Side-chain swaps in a minibinder against a Leptospira hexapeptide repeat protein

The target was a transferase hexapeptide repeat protein from Leptospira. Its site was a surface of loops and short strands, faced by two helices of an 81-residue minibinder. Every structure and binding effect here was predicted by computer, and none was measured.

Target sequence: MSKVYLYDYEGSLCWKPFDLSDKEEFEKRNIWIGENVKFGENVFISRGATIRDQVKIQSYVVIGDHVTIGDRATIEDHVKILGYSTILKYAVIRDRAEIGDYSVIGLNAVIEDYAKIGNRVVIGYSAKIGYGAEIRDGVKIGDSAVIGDGVKIGNKAKIADHTIIESDQVIR

Starting binder: DSLFEKFFEQFAEILFKLADLMRKLEKEGSEKAKRKLKRFYKIKQKAIDFLQDSDDGSESEETWEEAIEKIEDAMEEVEND

Predicted complex (target, then binder):
């Protein structure tokens, strides 16, 4: 049986492993896990999270308060998704990427390894964020945009649909 | 550009507002706040359902506008309760 870590608010005041069959422990924390979800080891799930059907979550993933992960999304090793963020269906978040608070990752979007997505960022449908790119707070990335490796995009920038930004560019 | 992109931004703003409201209620922590939090959670999930179900671009502008209005009305109802 797969186990995940949930915070023990009433007892030891630390993270504890629970079997997925421990439905009461999930319900009292308002955590909803859909059908056919796969978990690696050392996955931490905060209260209010919703993980929908057929999601694959690898190891050492941290899922923040009230995060929703849409159907068939893939969350790779060591990913951290901060609170109130939404990962829409089919999105892929690669190794060690970080997603800030309140951010929305669009359907079929791909966030490559080590990418850092700030707070209140919107990543459009099928957009790709390259390896190690940094997308600062409030940025909006249009549908099907391609953000190259190592790109840095400054606060509140708006990148149009289908825009291609070459690697290592800095957009203020 | 598709209607999906136009309305996706509006849904993102709704999700931002929902997150702000839910975070405030979670900090408040009263039993009334906990009940409101669950109501906002349900609204959030319905918004996400609509957004994910409309990804093929087949929905009309009127359908998108009706969904947004319904969601926003529901949010105001909880907020004013």
């Amino acid at each position: 049986m797969s186990k995940v870590y949930l915070y023990d608010y009433e007892g030891s005041l630390c993270w504890k492993p629970f079997d997925l069959s421990d439905k009461e422990e999930f319900e009292k924390r308002n955590i909803w896990i859909g059908e056919n979800v796969k978990f690696g080891e050392n996955v931490f799930i905060s209260r209010g999270a919703t993980i929908r059907d057929q999601v694959k979550i690898q190891s050492y993933v941290v899922i923040g308060d009230h995060v929703t992960i849409g159907d068939r999304a893939t969350i790779e090793d060591h990913v951290k998704i901060l609170g109130y963020s939404t990962i829409l269906k089919y999105a892929v978040i690669r190794d060690r990427a970080e997603i800030g608070d309140y951010s929305v990752i669009g359907l079929n979007a791909v966030i490559e390894d080590y990418a850092k997505i700030g707070n209140r960022v919107v990543i459009g449908y099928s957009a790709k964020i390259g390896y190690g790119a940094e997308i600062r707070d409030g940025v909006k990335i249009g549908d099907s945009a391609v953000i190259g490796d190592g790109v840095k995009i400054g606060n509140k920038a708006k990148i149009a649909d289908h825009t291609i930004i070459e690697s290592d560019q800095v957009i203020r | 550009d598709s209607l999906f992109e136009k309305f996706f931004e509006q849904f993102a703003e709704i999700l931002f507002k929902l997150a702000d409201l839910m975070r405030k209620l979670e900090k408040e922590g009263s039993e009334k706040a906990k009940r409101k939090l669950k109501r906002f959670y349900k609204i959030k999930q319905k918004a996400i359902d609509f957004l994910q179900d409309s990804d093929d671009g087949s929905e009309s502008e009127e359908t998108w506008e009706e969904a947004i209005e319904k969601i926003e009305d529901a949010m105001e109802e909880v907020e004013n309760d």

Swaps always refer to the binder, and each variant was compared with the baseline, meaning the best design up to that point.

The first variant was E5Q+E9S+F16A, in helix 1. E5 lay against the target's like-charged D161, E9 formed a salt bridge with its K158, and F16 rested on its Y102, R120 and V122. Computed binding went down sharply. Q5 only grazed target D143, S9 had no stable partner, and A16 hardly reached target Y102. Losing the large aromatic ring was a likely cause, though that swap was never tested alone.

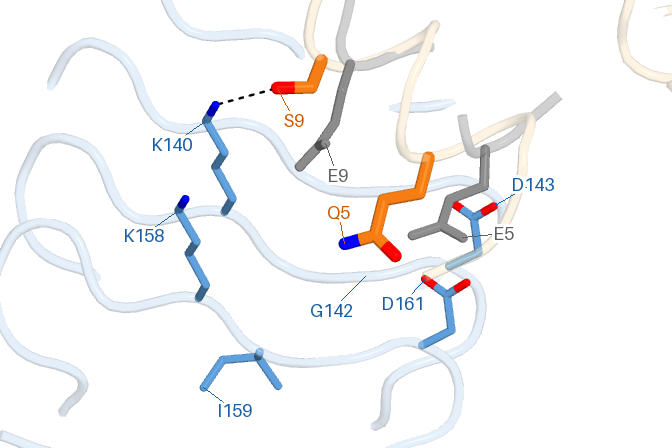
E5Q and E9S near target D143, K158 and D161, with old side chains gray, new ones orange and target residues blue. In every panel, a dashed line is a polar contact in that particular model; the text follows the consensus of the predictions, so the two can differ.

E9K reversed the charge of the glutamate paired with target K158. It scored below the baseline. The lysine found no lasting contact, and was probably repelled by the target's K158 and K140.

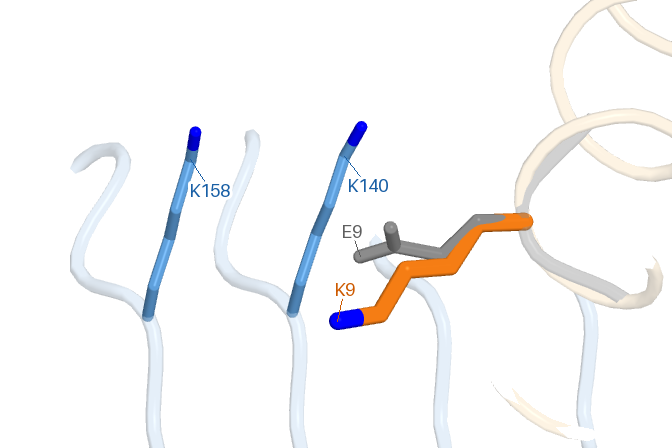
E9K beside target K140 and K158.

E9G+I48S changed that same glutamate along with I48, which sat in helix 2 against target R52, T68 and T86. Predicted binding fell a long way. G9 held nothing, and S48 merely brushed the threonines. Contacts also shifted elsewhere, with binder E26 losing target R47. Serine probably left a gap in the packing, and glycine may have loosened helix 1.

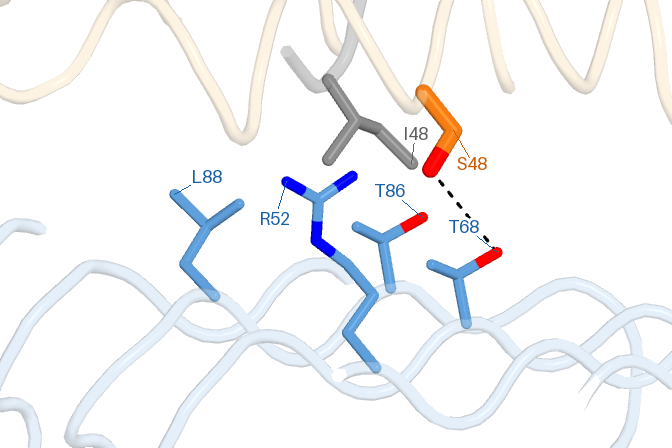
I48S among target R52, T68, T86 and L88.

A12I+D20H altered two helix 1 residues, an alanine touching target V122 and an aspartate paired with target R120. The variant scored far below the baseline. I12 reached target V104 and V122, but binder F8 lost both, while H20 gave up the salt bridge. Crowding of F8, loss of the negative charge, or both could have been responsible.

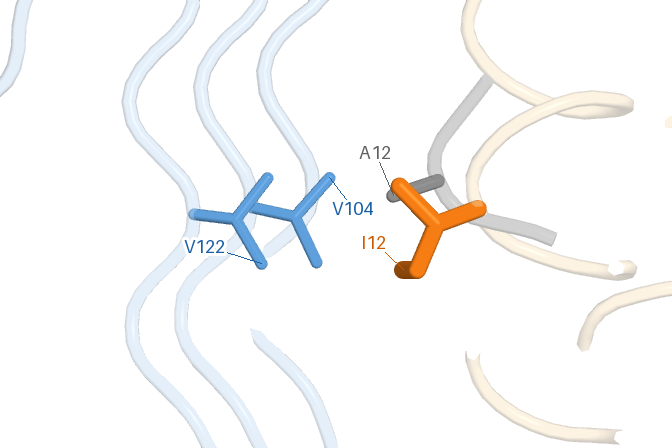
A12I against target V104 and V122.

In D1N+D49E, the N-terminal D1 had no regular partner, whereas D49 in helix 2 formed a salt bridge with target R52. The pair was expected to hurt binding. N1 remained free and E49 scarcely met R52, suggesting that this bridge depended on side-chain length as well as charge.

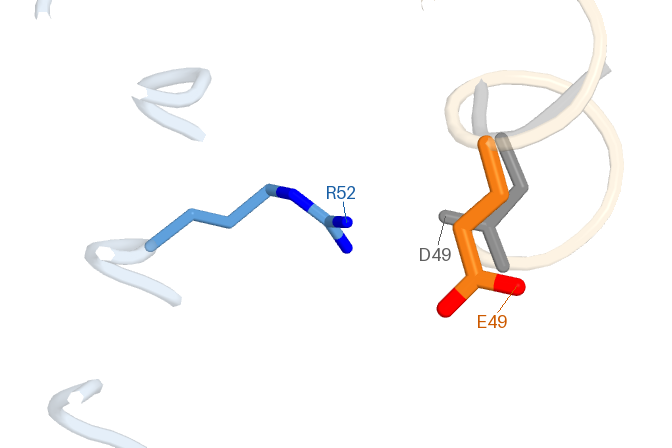
D49E next to target R52.

A19G removed a helix 1 methyl group that pressed on target Y84 and Y102. Computed binding went up, and this became the baseline. G19 only skimmed the tyrosines, while binder R23 gained a salt bridge to target D101 and binder E26 lost a hydrogen bond to Y84. Glycine usually costs helix stability, but here it may have let the helix settle more comfortably over the rings.

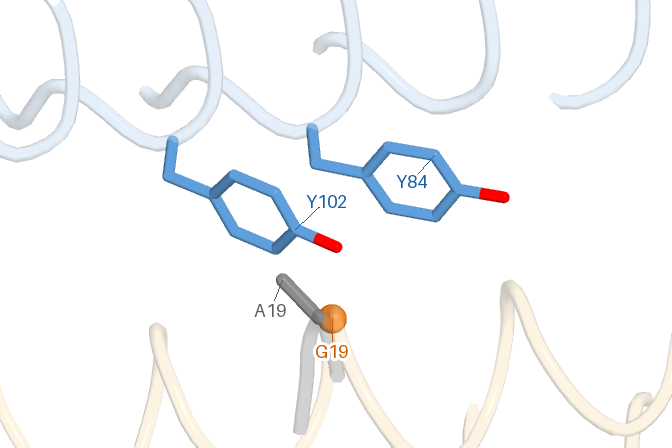
A19G facing target Y84 and Y102.

Next came R23K+D55P. R23 in helix 1 contacted target Y84, Y102 and D101, while the loop residue D55 touched target L107 and paired with K89. Predicted binding was essentially unchanged. K23 kept only Y84, and P55 just grazed target Y125. Either the lost salt bridges mattered little, or new packing by binder F4 and E9 offset them.

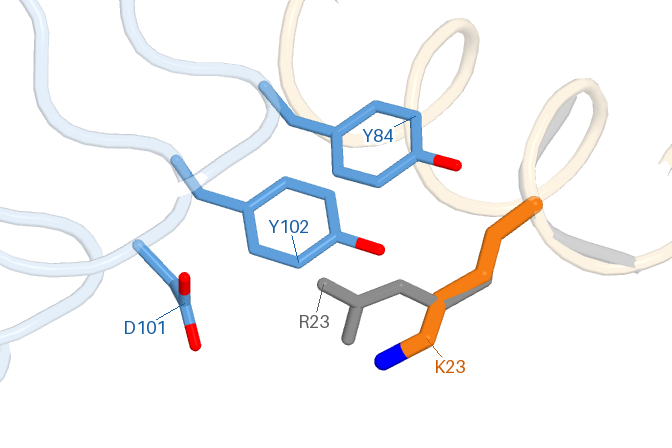
R23K with target Y84, D101 and Y102.

F4W enlarged a ring near the start of helix 1 that leaned on target Y125. It scored level with the baseline and was not kept. W4 instead lay on target L107 and hydrogen-bonded to D143, apparently an even trade.

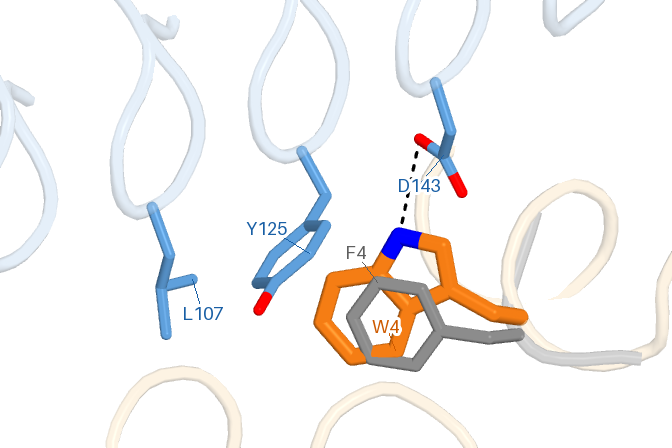
F4W near target L107, Y125 and D143.

I48Y put an aromatic ring in place of the isoleucine nestled against target R52, T68 and T86. Computed binding dropped steeply. The binder could no longer be placed reliably, so there were no new contacts to interpret. Tyrosine was probably too bulky, which together with the serine variant suggested a space suited to a medium-sized hydrophobic residue.

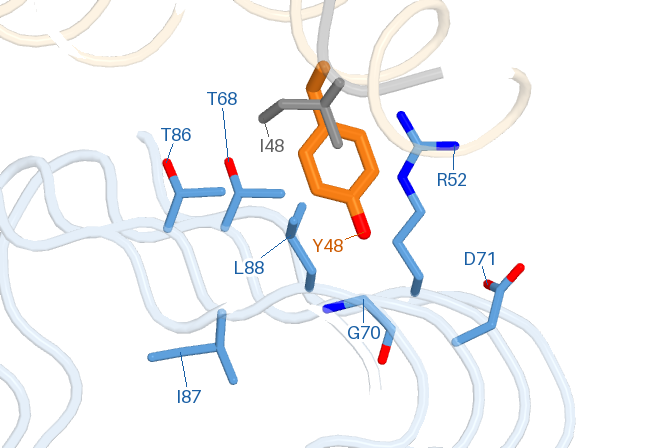
I48Y with target R52, T68, T86 and their neighbors.

E5T+E9N replaced the glutamates beside target D161 and K158, respectively. This scored above the baseline, and both swaps were carried forward with G19. T5 hydrogen-bonded to target D143 and D161, and the backbone of binder S2 also reached D161. N9 lightly touched target V122 and K140. Exchanging charge repulsion for hydrogen bonds was the plausible gain, although the swaps were not separated. The K158 salt bridge was evidently dispensable in this setting.

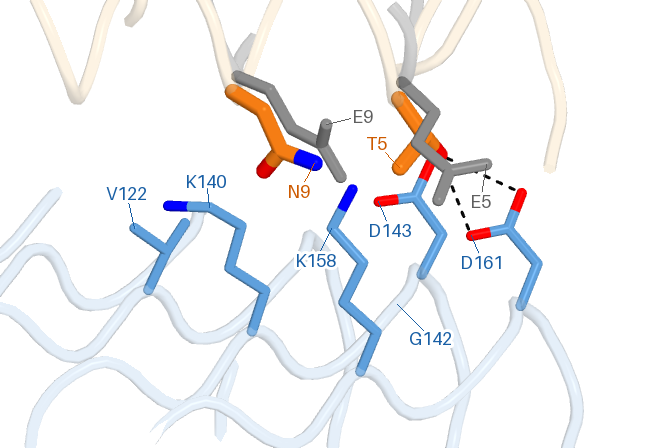
E5T and E9N near target K140, D143, K158 and D161.

R23K was then tried alone, with the arginine now lying on target Y84, pairing with D101 and hydrogen-bonding to Y102. Computed binding held steady, and arginine stayed. Lysine retained only the Y84 contact, so the polar interactions seemed to add little.

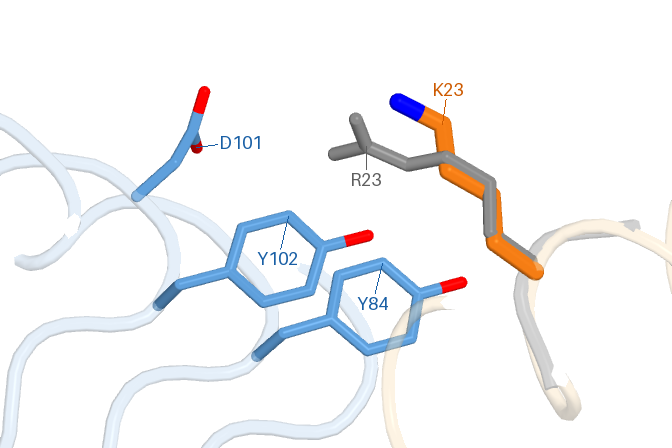
R23K beside target Y84, D101 and Y102.

Q52N shortened a helix 2 amide that touched target G70 and hydrogen-bonded with D71 and K89. It was expected neither to help nor to hurt, leaving the baseline as it was. N52 lost G70 and D71 but kept the K89 hydrogen bonds and touched target L88. Either amide appeared adequate.

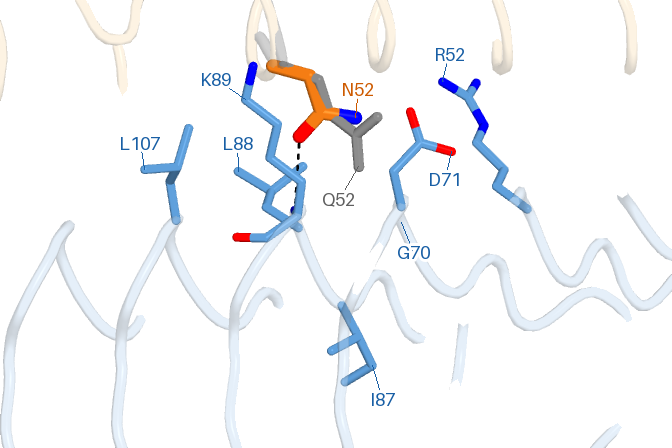
Q52N among target G70, D71, L88 and K89.

K6R changed a helix 1 residue with no persistent target contact. The variant scored about the same as the baseline and was set aside. Arginine found no partner either, consistent with a conservative swap outside the interface.

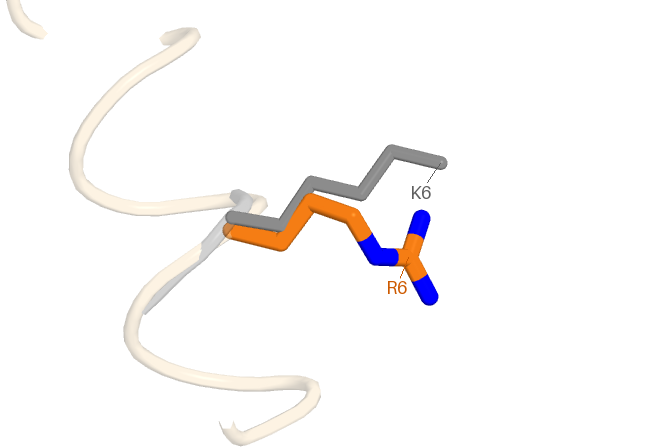
K6R, with no target residue close enough to draw.

D20E+Q45T+Q52N combined the shorter amide at 52 with changes in both helices. D20 hydrogen-bonded to target Y102 and paired with R120, while Q45 in helix 2 rested on target T50 and hydrogen-bonded to R52 and T68. Predicted binding went down. E20 preserved the salt bridge and N52 still held target K89, but T45 made only glancing contact with R52. Threonine was probably too short to maintain the glutamine's network.

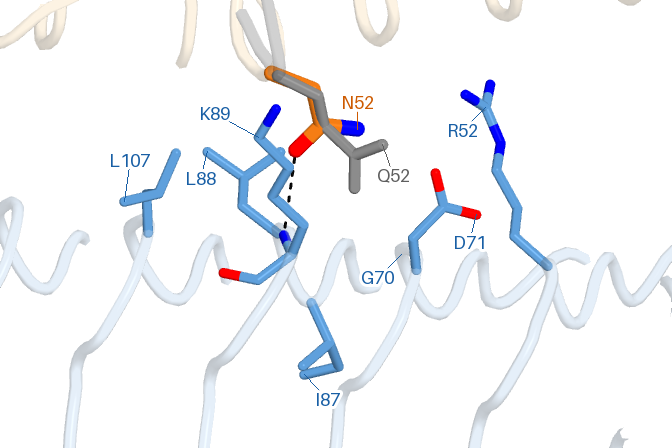
Q52N from this combination, near target D71, L88 and K89.

F4H+D20E+Q52N again changed the partners of target R120 and K89, this time along with F4, which had no stable contact in the current baseline. Computed binding went up, and all three swaps were kept. H4 lay against target Y125 and hydrogen-bonded to D143, while E20 and N52 behaved as before. The contrast with the previous variant pointed to adding H4, retaining Q45, or both. A D143 hydrogen bond alone seemed insufficient, since W4 had also made one.

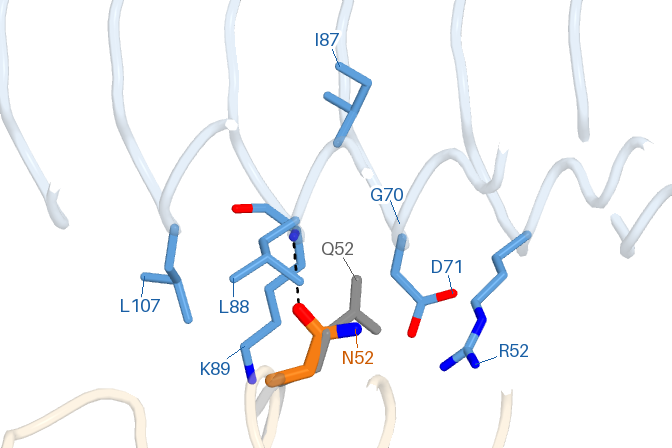
Q52N with target G70, D71, K89 and L107.

G19D+E26D+L37F changed the glycine over target Y84 and Y102, a helix 1 glutamate bonded to target R47 and H66, and a helix 2 leucine touching H66. It scored below the baseline. D19 pressed on the tyrosines, D26 kept the R47 salt bridge but lost the H66 hydrogen bond, and F37 stayed on H66. Binder M22 and K44 lost H66 too. Disturbance around that histidine, or a charge forced against the rings, could have explained the decline.

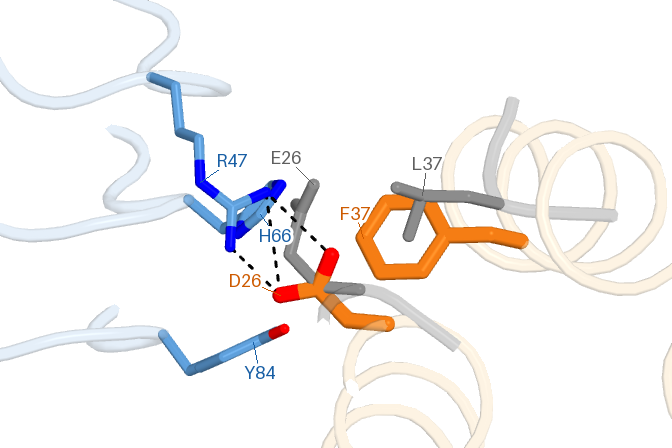
E26D and L37F around target R47, H66 and Y84.

F8D+E26I+N52Y replaced the partners of target R47 and K89 together with F8, whose ring reached from helix 1 across target L88, V104, G106, V122, G124 and Y125. This was expected to hurt badly. No trustworthy binding arrangement emerged, so contacts could not explain the result. Placing a charge on that largely nonpolar patch was a reasonable suspect, but any of the swaps may have contributed.

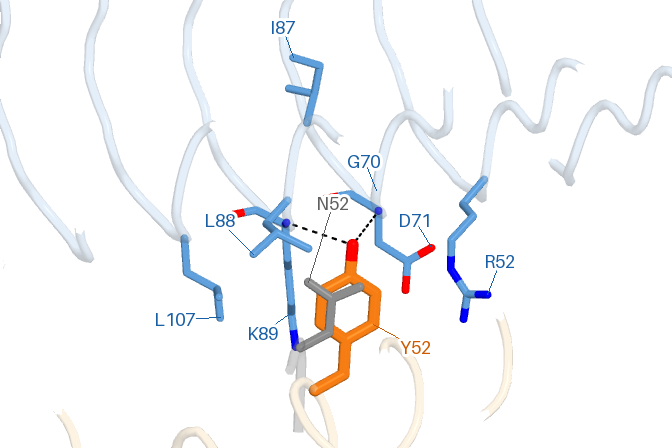
N52Y near target D71, L88 and K89.

The best design overall was therefore F4H+E5T+E9N+A19G+D20E+Q52N, which scored far above the start and had a confidently predicted interface.

Final binder: DSLHTKFFNQFAEILFKLGELMRKLEKEGSEKAKRKLKRFYKIKQKAIDFLNDSDDGSESEETWEEAIEKIEDAMEEVEND

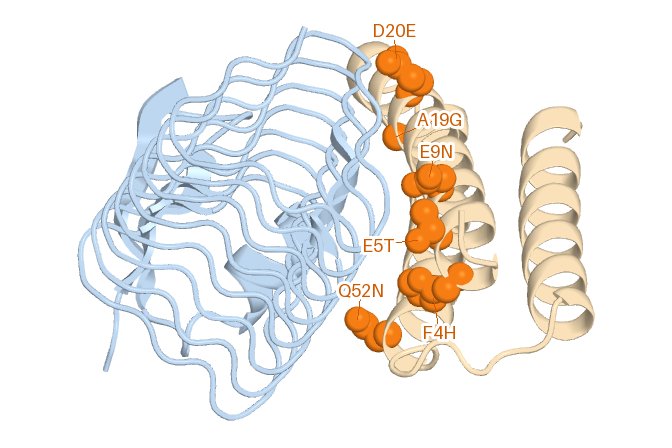
The final complex, with the target pale blue, the binder pale orange and side chains that differ from the start as orange spheres.

For this target, the predictions favored a hydrophobic center on the binder: F8 over the target's V104 and V122 patch, F16 against its Y102 and R120, and the medium-sized I48 on its T68 and T86. They also favored small residues at binder positions 12 and 19. Of these, only 19 and 48 were tested by single swaps.

Around that center, the preferred binder offered an acid at 20 to target R120, Q45 and D49 to target R52, an amide at 52 to target K89, and H4 and T5 to the acidic D143 and D161 corner. It also retained E26 against target R47 and H66. Binder positions 6 and 23 tolerated either lysine or arginine. The changes to avoid, as modelled, were like charges facing each other, shrinking or charging the hydrophobic anchors, adding bulk in tight spaces, and altering the reach of the polar side chains that met target R52.